# Side-chain swaps in a nanobody against a Clostridium perfringens protein

Target, a fibronectin type III domain-containing protein from Clostridium perfringens: AYINAIKVMNDDNVKDENIKIATNTLNQAALGLKENPLTTPPDVGDARVEAIGIESSTLMLRWTLVPDAASYNVYRVDNLTGEEILLTNTTSLYYRVSDLAPGVTYTFKVKAINKNGIEGALPSINVTTKFILDKERPSDVKN

Starting binder, a 113-residue nanobody: DVQLQASGGGSVQAGGSLRLSCVASQNIGSDDYMGWYRQVPGSQRERVALIIDDYIEYAGSVEGRFTISRDNAKNSIYLQMNNLKPEDSAVYYCRADIWGEYWGQGTQVTVSS

The predicted pose of the binder on its target:
């Protein structure tokens, strides 16, 4: 029983090493593309985005620092087409978004831009703006 | 879990000043959103001021009269309210967005004409 446990542990180590080798093979294929510094995106790690200060027509986006970022592109995603609409390029870790419709769910993306201009996307975020009463707003509220 | 304690409300004559304080139960970073909001009974709560890092924004109705500030060593934000008007009477709330939305209890401000 003890010898079998050692053999099973060794088999698990070989299996784990095969997984590590396969992972390395997949990474080397990807690194064949990433070994070119002109195409390698920044490592975004566990960076994330939060919508803060949410109002009916504005909100703030904030995100965590990506060490290799020279700047960040902030996008709104068109809900119908999936098109990424560039809102700004900034070196800050936050951005005020304005001119939003009340009670609408928006999708935002932040992409870190390294010094070679290559983008790496942080996780996207969905946020719904606050409602206001229709009869207290101009008729263009639904635009 | 962040707890916020707002204080400093009271009654004052028009033209007077008050200073509101809000103390957080956890360290607040410069990159954390903090804000002051106010609510008149029967209305929605509205933002009066916000601060995140070096960015500060005021509602137009209070700009030039109110000043938000932060003291990270005391885990506090402040709202200095000058030249108060009866229209500023409301319950004032502090808010923090620190990977989650948190609110303090309100503090009443009453401005007599």
């Amino acid at each position: 029983a003890y010898i079998n446990a050692i053999k099973v542990m060794n088999d698990d180590n070989v299996k784990d090493e095969n997984i590590k080798i396969a992972t390395n093979t997949l990474n080397q294929a990807a690194l064949g593309l990433k070994e070119n510094p002109l195409t390698t995106p920044p490592d975004v790690g566990d960076a994330r985005v939060e919508a803060i200060g949410i109002e009916s027509s504005t909100l703030m986006l904030r995100w965590t620092l990506v060490p290799d970022a020279a700047s960040y592109n902030v996008y709104r995603v068109d809900n119908l087409t999936g098109e990424e609409i560039l809102l700004t390029n900034t070196t800050s870790l936050y951005y005020r978004v304005s001119d939003l419709a009340p009670g609408v769910t928006y999708t935002f993306k932040v992409k870190a831009i390294n010094k070679n201009g290559i983008e790496g996307a942080l996780p996207s975020i969905n946020v719904t703006t606050k409602f206001i009463l229709d009869k207290e707003r101009p008729s263009d509220v639904k635009n | 879990d962040v707890q916020l304690q707002a204080s400093g409300g009271g009654s004052v004559q028009a033209g007077g000043s008050l200073r509101l304080s809000c103390v957080a139960s956890q360290n607040i970073g410069s990159d954390d959103y903090m804000g002051w909001y106010r609510q008149v009974p029967g209305s929605q709560r509205e933002r009066v001021a916000l601060i995140i890092d070096d960015y500060i924004e005021y509602a137009g109705s209070v700009e030039g009269r109110f000043t938000i500030s932060r003291d990270n060593a005391k885990n506090s934000i402040y709202l200095q309210m000058n030249n108060l008007k009866p229209e500023d009477s409301a319950v004032y709330y502090c808010r923090a967005d620190i990977w989650g939305e948190y609110w303090g209890q309100g503090t009443q401000v009453t401005v007599s004409s």

The site lay across target strands bearing Ile52, Met60, Arg62, Tyr94 and Arg96, and took in the Gly53–Ser56 loop and residues near the C-terminus. Numbering is sequential along each chain, not an antibody scheme. All structures and outcomes here were computed, and none was measured.

Every swap was in the binder. Each mutant was built on and compared with the reference, the best design up to that point.

## Glu57→Gln and Asp97→Thr

Glu57 in CDR2 formed a salt bridge with target Arg96. Asp97 in CDR3 lay against target Ile52 and hydrogen-bonded with target Gly53 and Arg62. The predicted effect on binding was strongly unfavorable. No reliable pose emerged, and losing either acid could have been responsible.

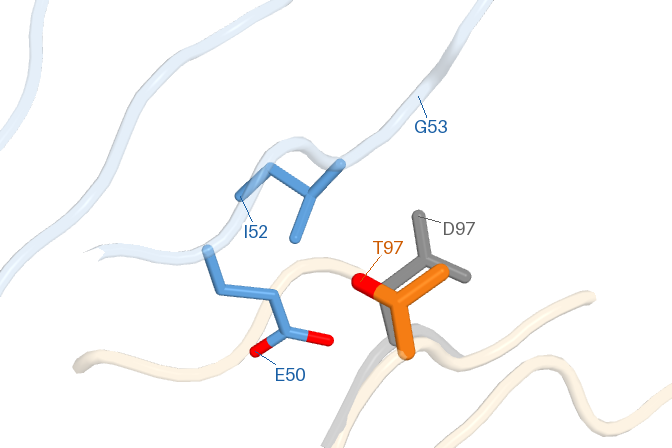
Asp97→Thr overlaid on the reference pose near target Glu50, Ile52 and Gly53, with the old side chain gray, the new one orange and target residues blue. Here and below, any dashes link polar atoms that lie close in one sampled model; the description keeps to bonds found in a majority of the models.

## Glu57→Phe

This swap put a ring in place of the acid paired with target Arg96. It was a heavy loser for predicted binding. The mutant could not be placed with confidence, which suggested that the charge pair helped anchor CDR2.

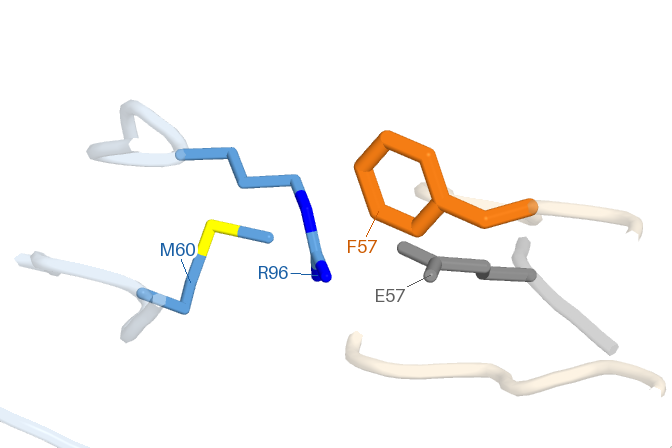
Glu57→Phe with target Met60 and Arg96.

## Tyr33→Asn and Ile98→Tyr

Tyr33 in CDR1 rested on target Ile52, Gly53 and Met60, while Ile98 in CDR3 only grazed target Glu50 and Arg62. Modelled binding got much worse. The pose was uncertain. Asparagine probably could not cover the nonpolar patch, though the swaps were not separated.

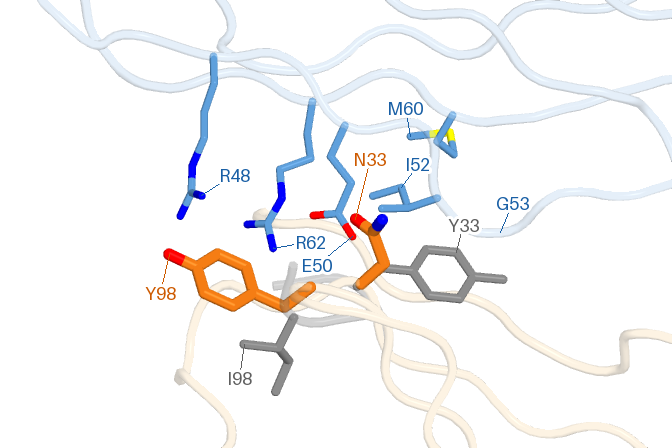
Tyr33→Asn and Ile98→Tyr overlaid on the reference pose near target Glu50, Ile52, Met60 and Arg62.

## Ile52→Met and Ile98→Tyr

Binder Ile52 in CDR2 leaned on target Met60 and Tyr94, and Ile98 sat at the fringe. These swaps left the predicted hold tighter, and both entered the reference.

Met52 kept those partners and reached target Arg62, while Tyr98 made no lasting contact. The pose shifted: binder Arg95 gained a hydrogen bond to the target Ile54 backbone, and binder Trp99 lost some contacts. Methionine's flexible reach may have helped, but neither swap was tested alone.

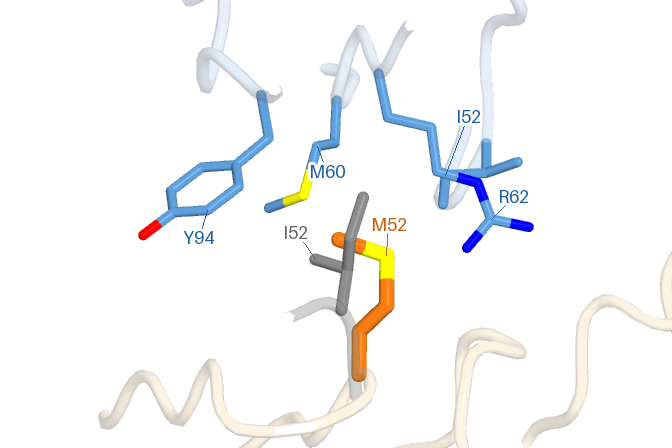
Ile52→Met with target Ile52, Met60, Arg62 and Tyr94.

## Asp32→Thr

Asp32 in CDR1 formed a salt bridge with target Arg62. The computed effect of replacing it was favorable, and Thr32 was carried forward. Threonine only brushed the arginine, and the pose moved. The salt bridge seemed dispensable, but the contacts did not explain the gain.

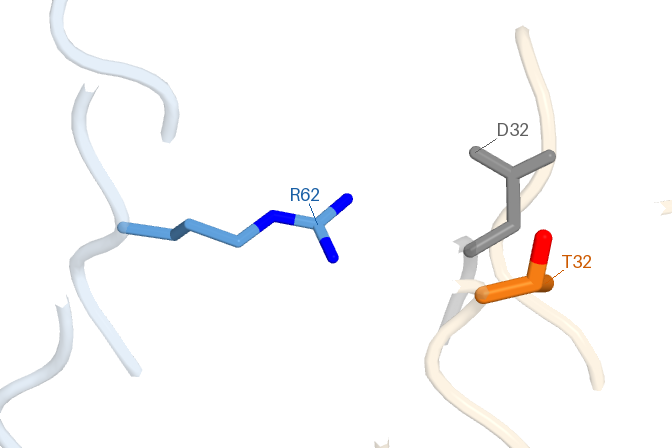
Asp32→Thr with target Arg62.

## Leu50→Phe and Tyr102→Met

Leu50 in CDR2 grazed target Arg96, and Tyr102 in CDR3 had no stable partner. The pair was a loser for predicted binding.

Phe50 reached target Met60, Met102 made no steady contact, and binder Asp31 gained a salt bridge to target Arg62. However, the shifted pose took binder Arg95 off target Gly53 and Ile54, which may have outweighed those gains.

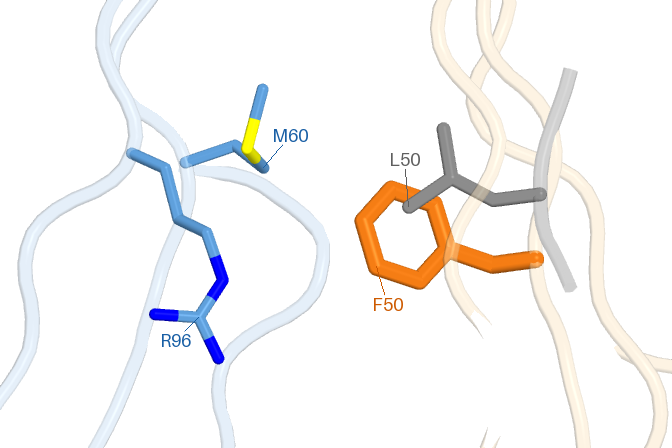
Leu50→Phe with target Met60 and Arg96.

## Met52→Gly

Met52 nestled against target Ile52, Arg62 and Tyr94. With glycine there, predicted binding fell sharply. No dependable pose was found, probably because removing the side chain left a hollow in the interface.

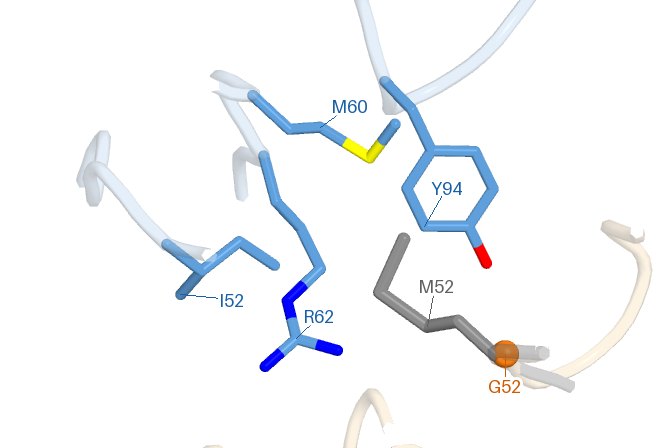
Met52→Gly overlaid on the reference pose near target Ile52, Met60, Arg62 and Tyr94.

## Leu50→Thr and Tyr55→Trp

Leu50 lay just within reach of target Arg96, and Tyr55 in CDR2 rested on target Met60 and Tyr94. The swaps left the modelled hold looser.

Thr50 had no steady partner, and Trp55 traded target Tyr94 for Arg96. As the binder shifted, its Trp99 gained contacts around target Arg48–Glu50, but its framework Arg47 lost a salt bridge to target Glu55, a plausible cost.

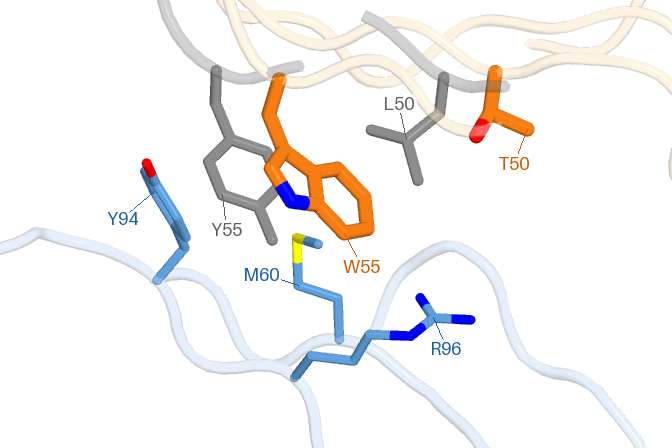
Tyr55→Trp and Leu50→Thr with target Met60, Tyr94 and Arg96.

## Tyr33→Trp

In the reference, Tyr33 covered target Ile52 and Gly53. The predicted effect of a larger ring was strongly unfavorable. Trp33 kept both contacts and added target Met60, but the pose shifted and binder Met52 came off target Ile52. The pocket seemed to need a particular fit more than extra surface.

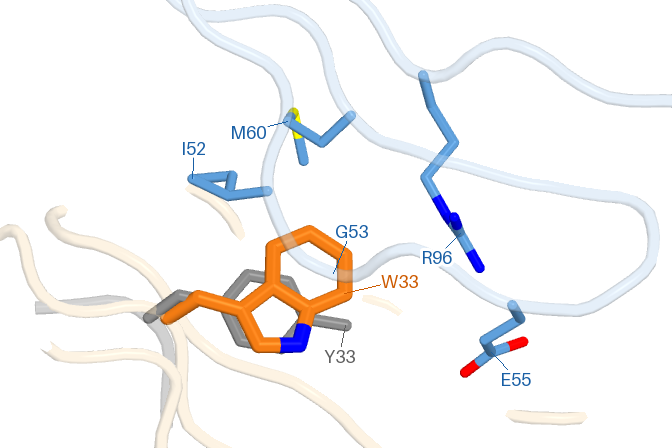
Tyr33→Trp with target Ile52, Gly53, Glu55, Met60 and Arg96.

## Tyr33→Lys and Met52→Phe

Both old residues touched target Ile52, with Tyr33 also on target Gly53 and Met52 on target Arg62 and Tyr94. This mutant lost badly in predicted binding. Its placement was unresolved. A positive charge on a nonpolar patch, or a rigid ring replacing a pliable chain, could each have spoiled the fit.

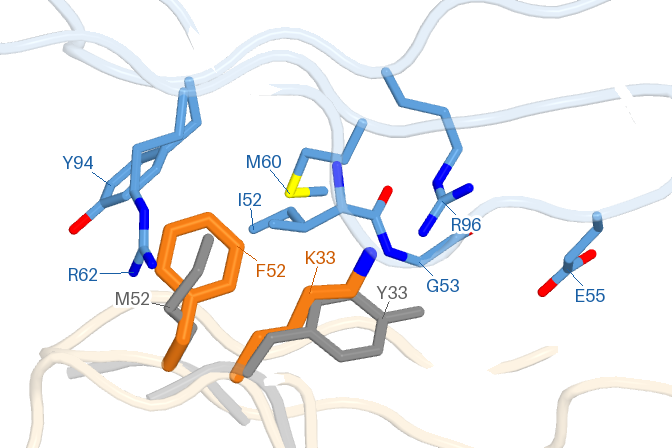
Met52→Phe and Tyr33→Lys overlaid on the reference pose near target Ile52, Gly53, Arg62 and Tyr94.

## Tyr33→Thr and Glu101→Tyr

Tyr33 sat on target Ile52 and Gly53, and Glu101 in CDR3 formed a salt bridge with target Lys130. Computed binding got much worse.

The binder took a different pose, with Thr33 hydrogen-bonded to target Arg62 and Tyr101 against target Thr64. These contacts apparently did not make up for the original ones.

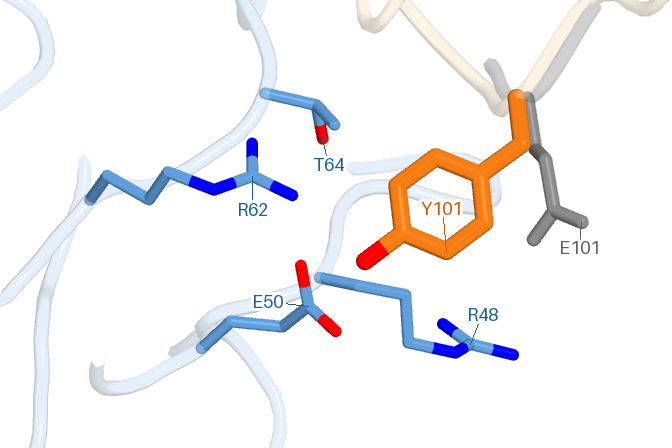
Glu101→Tyr near target Arg48, Glu50, Arg62 and Thr64, with the earlier binder overlaid on the mutant's pose.

## Glu101→Thr

Here only the acid facing target Lys130 was replaced. The swap left the predicted hold looser. Thr101 found no steady partner, and binder Gln44 slipped off target Ile132. Short and neutral, threonine presumably could not stand in for the charge pair.

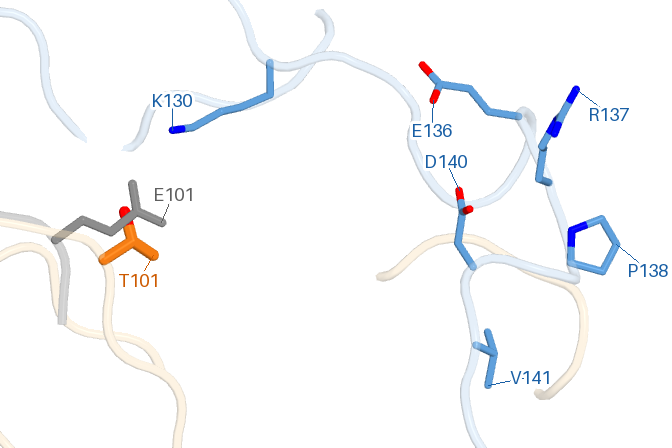
Glu101→Thr with target Lys130, Glu136, Arg137 and Pro138.

## Glu101→Tyr

The partner of target Lys130 became an aromatic residue, this time with Tyr33 intact. The modelled effect was strongly unfavorable.

Tyr101 lay against the lysine without a salt bridge. The pose shifted, costing binder Gln44 and Arg47 their packing on target Ile132 and Glu55, respectively. Touching the lysine seemed a poor substitute for matching its charge.

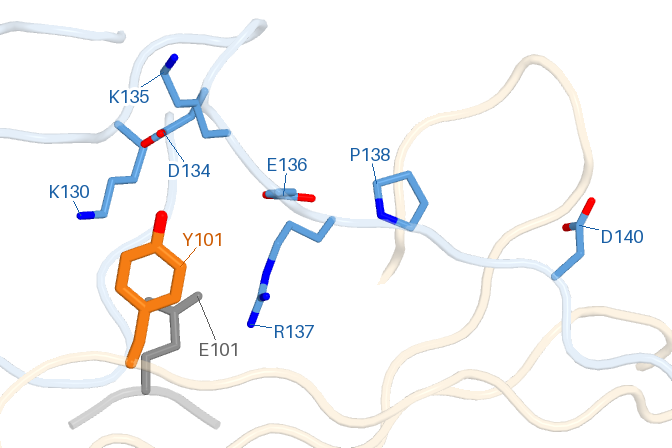
Glu101→Tyr with target Lys130, Glu136, Arg137 and Pro138.

## Met52→His and Asp97→Asn

Met52 lay among target Ile52, Arg62 and Tyr94, and Asp97 hydrogen-bonded to the target Gly53 backbone. The pair was a heavy loser for predicted binding. No trustworthy pose resulted. Histidine's polar ring may have fitted poorly, or the charge on Asp97 may have mattered.

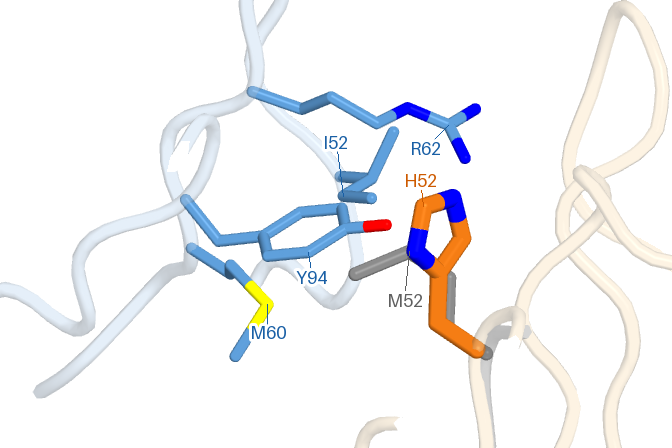
Met52→His overlaid on the reference pose near target Ile52, Met60, Arg62 and Tyr94.

## Arg95→Ser and Glu101→Trp

Arg95 in CDR3 touched target Gly53 and hydrogen-bonded to the target Ile54 backbone, while Glu101 paired with target Lys130. Predicted binding got worse.

Ser95 lost contact, and Trp101 took over both of the arginine's interactions, adding a backbone hydrogen bond with target Asn143. That may have softened the loss, but the salt bridge was gone, and binder Gln44, Arg47 and Met52 each lost packing in the shifted pose.

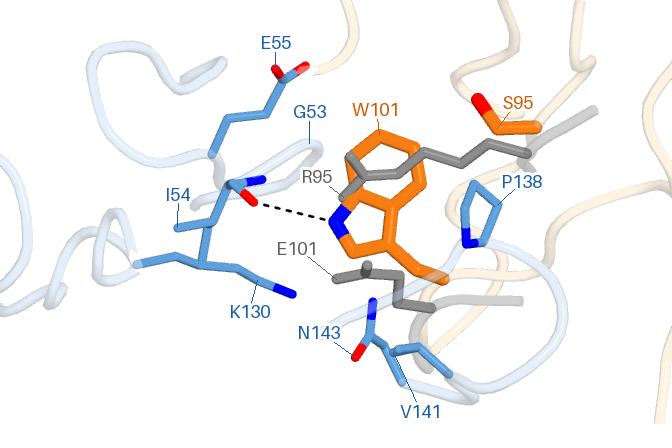
Glu101→Trp and Arg95→Ser with target Gly53, Ile54, Lys130 and Asn143.

## Leu50→Ile and Tyr55→Arg

Leu50 skimmed target Arg96, and Tyr55 rested on target Met60 and Tyr94. The swaps left the computed hold tighter, and both joined the reference.

Ile50 lightly touched target Met60 and Arg96, and Arg55 kept only target Tyr94. Binder Tyr33 gained packing on target Met60 and a hydrogen bond to target Arg96. The swaps may have let that tyrosine settle more fully, though their separate shares were unknown.

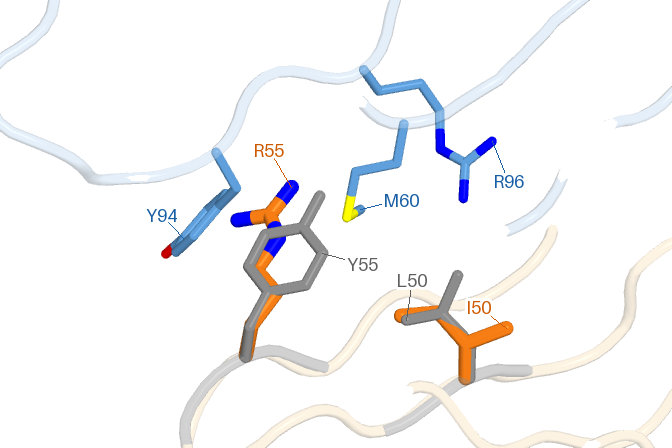
Tyr55→Arg and Leu50→Ile with target Met60, Tyr94 and Arg96.

## Thr32→Trp and Glu57→Phe

Thr32 had no persistent contact, and Glu57 still paired with target Arg96. The predicted effect was strongly unfavorable. The pose was unreliable, as with Glu57→Phe alone, so little could be learned about Trp32.

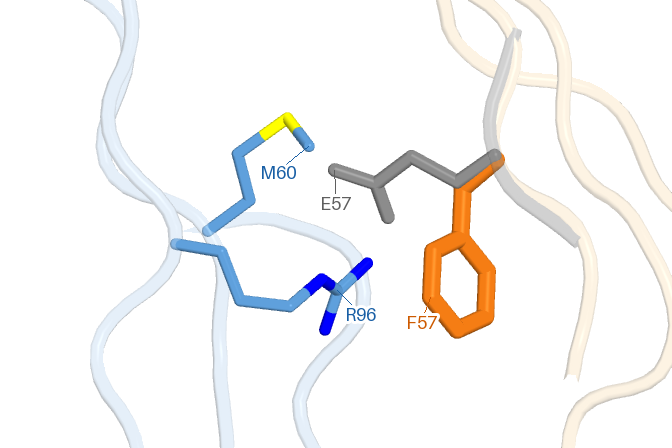
Glu57→Phe overlaid on the reference pose near target Met60 and Arg96.

## Asp31→Gln and Glu101→Gln

Asp31 in CDR1 hydrogen-bonded through its backbone to target Arg62, and Glu101 paired with target Lys130. This mutant lost heavily in predicted binding. It had no convincing pose. That fitted a need for the acid at binder position 101, although Asp31→Gln could have contributed.

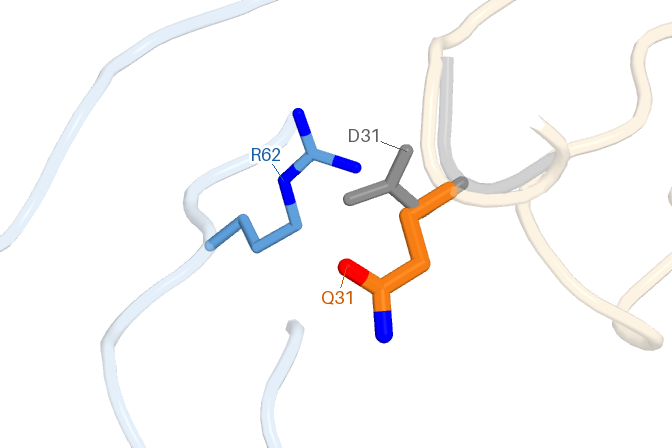
Asp31→Gln overlaid on the reference pose near target Arg62.

## The resulting design

The best design carried Asp32→Thr, Leu50→Ile, Ile52→Met, Tyr55→Arg and Ile98→Tyr. It was predicted to bind far better than the start, with a confidently modelled interface.

Final sequence: DVQLQASGGGSVQAGGSLRLSCVASQNIGSDTYMGWYRQVPGSQRERVAIIMDDRIEYAGSVEGRFTISRDNAKNSIYLQMNNLKPEDSAVYYCRADYWGEYWGQGTQVTVSS

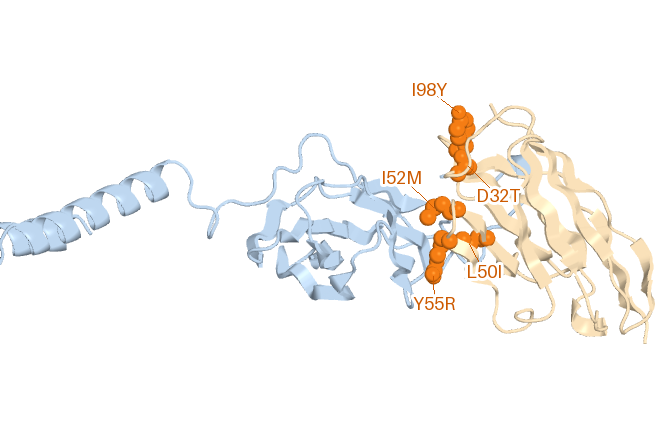
The final complex, with the target pale blue, the binder pale orange and side chains that differ from the start as orange spheres.

## What the predictions favored

The predictions favored close-fitting side chains over target Ile52, Met60 and Tyr94: tyrosine at binder position 33 and flexible methionine at 52. Around them, they favored binder acids facing target bases, Glu57 with Arg96 and Glu101 with Lys130.

The target's Gly53–Ser56 loop was held by polar binder groups: Arg95 and Asp97 on its backbone, and framework Tyr37, Gln44 and Arg47 at target Glu55 and Ser56. These were never swapped singly, so the case for keeping them was weaker. Binder position 32 did better with threonine than with its acid, and Ile50 with Arg55 was favored as a pair.

The changes to avoid were neutral replacements for binder Glu57 or Glu101, enlarging Tyr33 and stripping the side chain from Met52. Added aromatic contacts repeatedly failed to improve predicted binding when the pose shifted and established contacts were lost.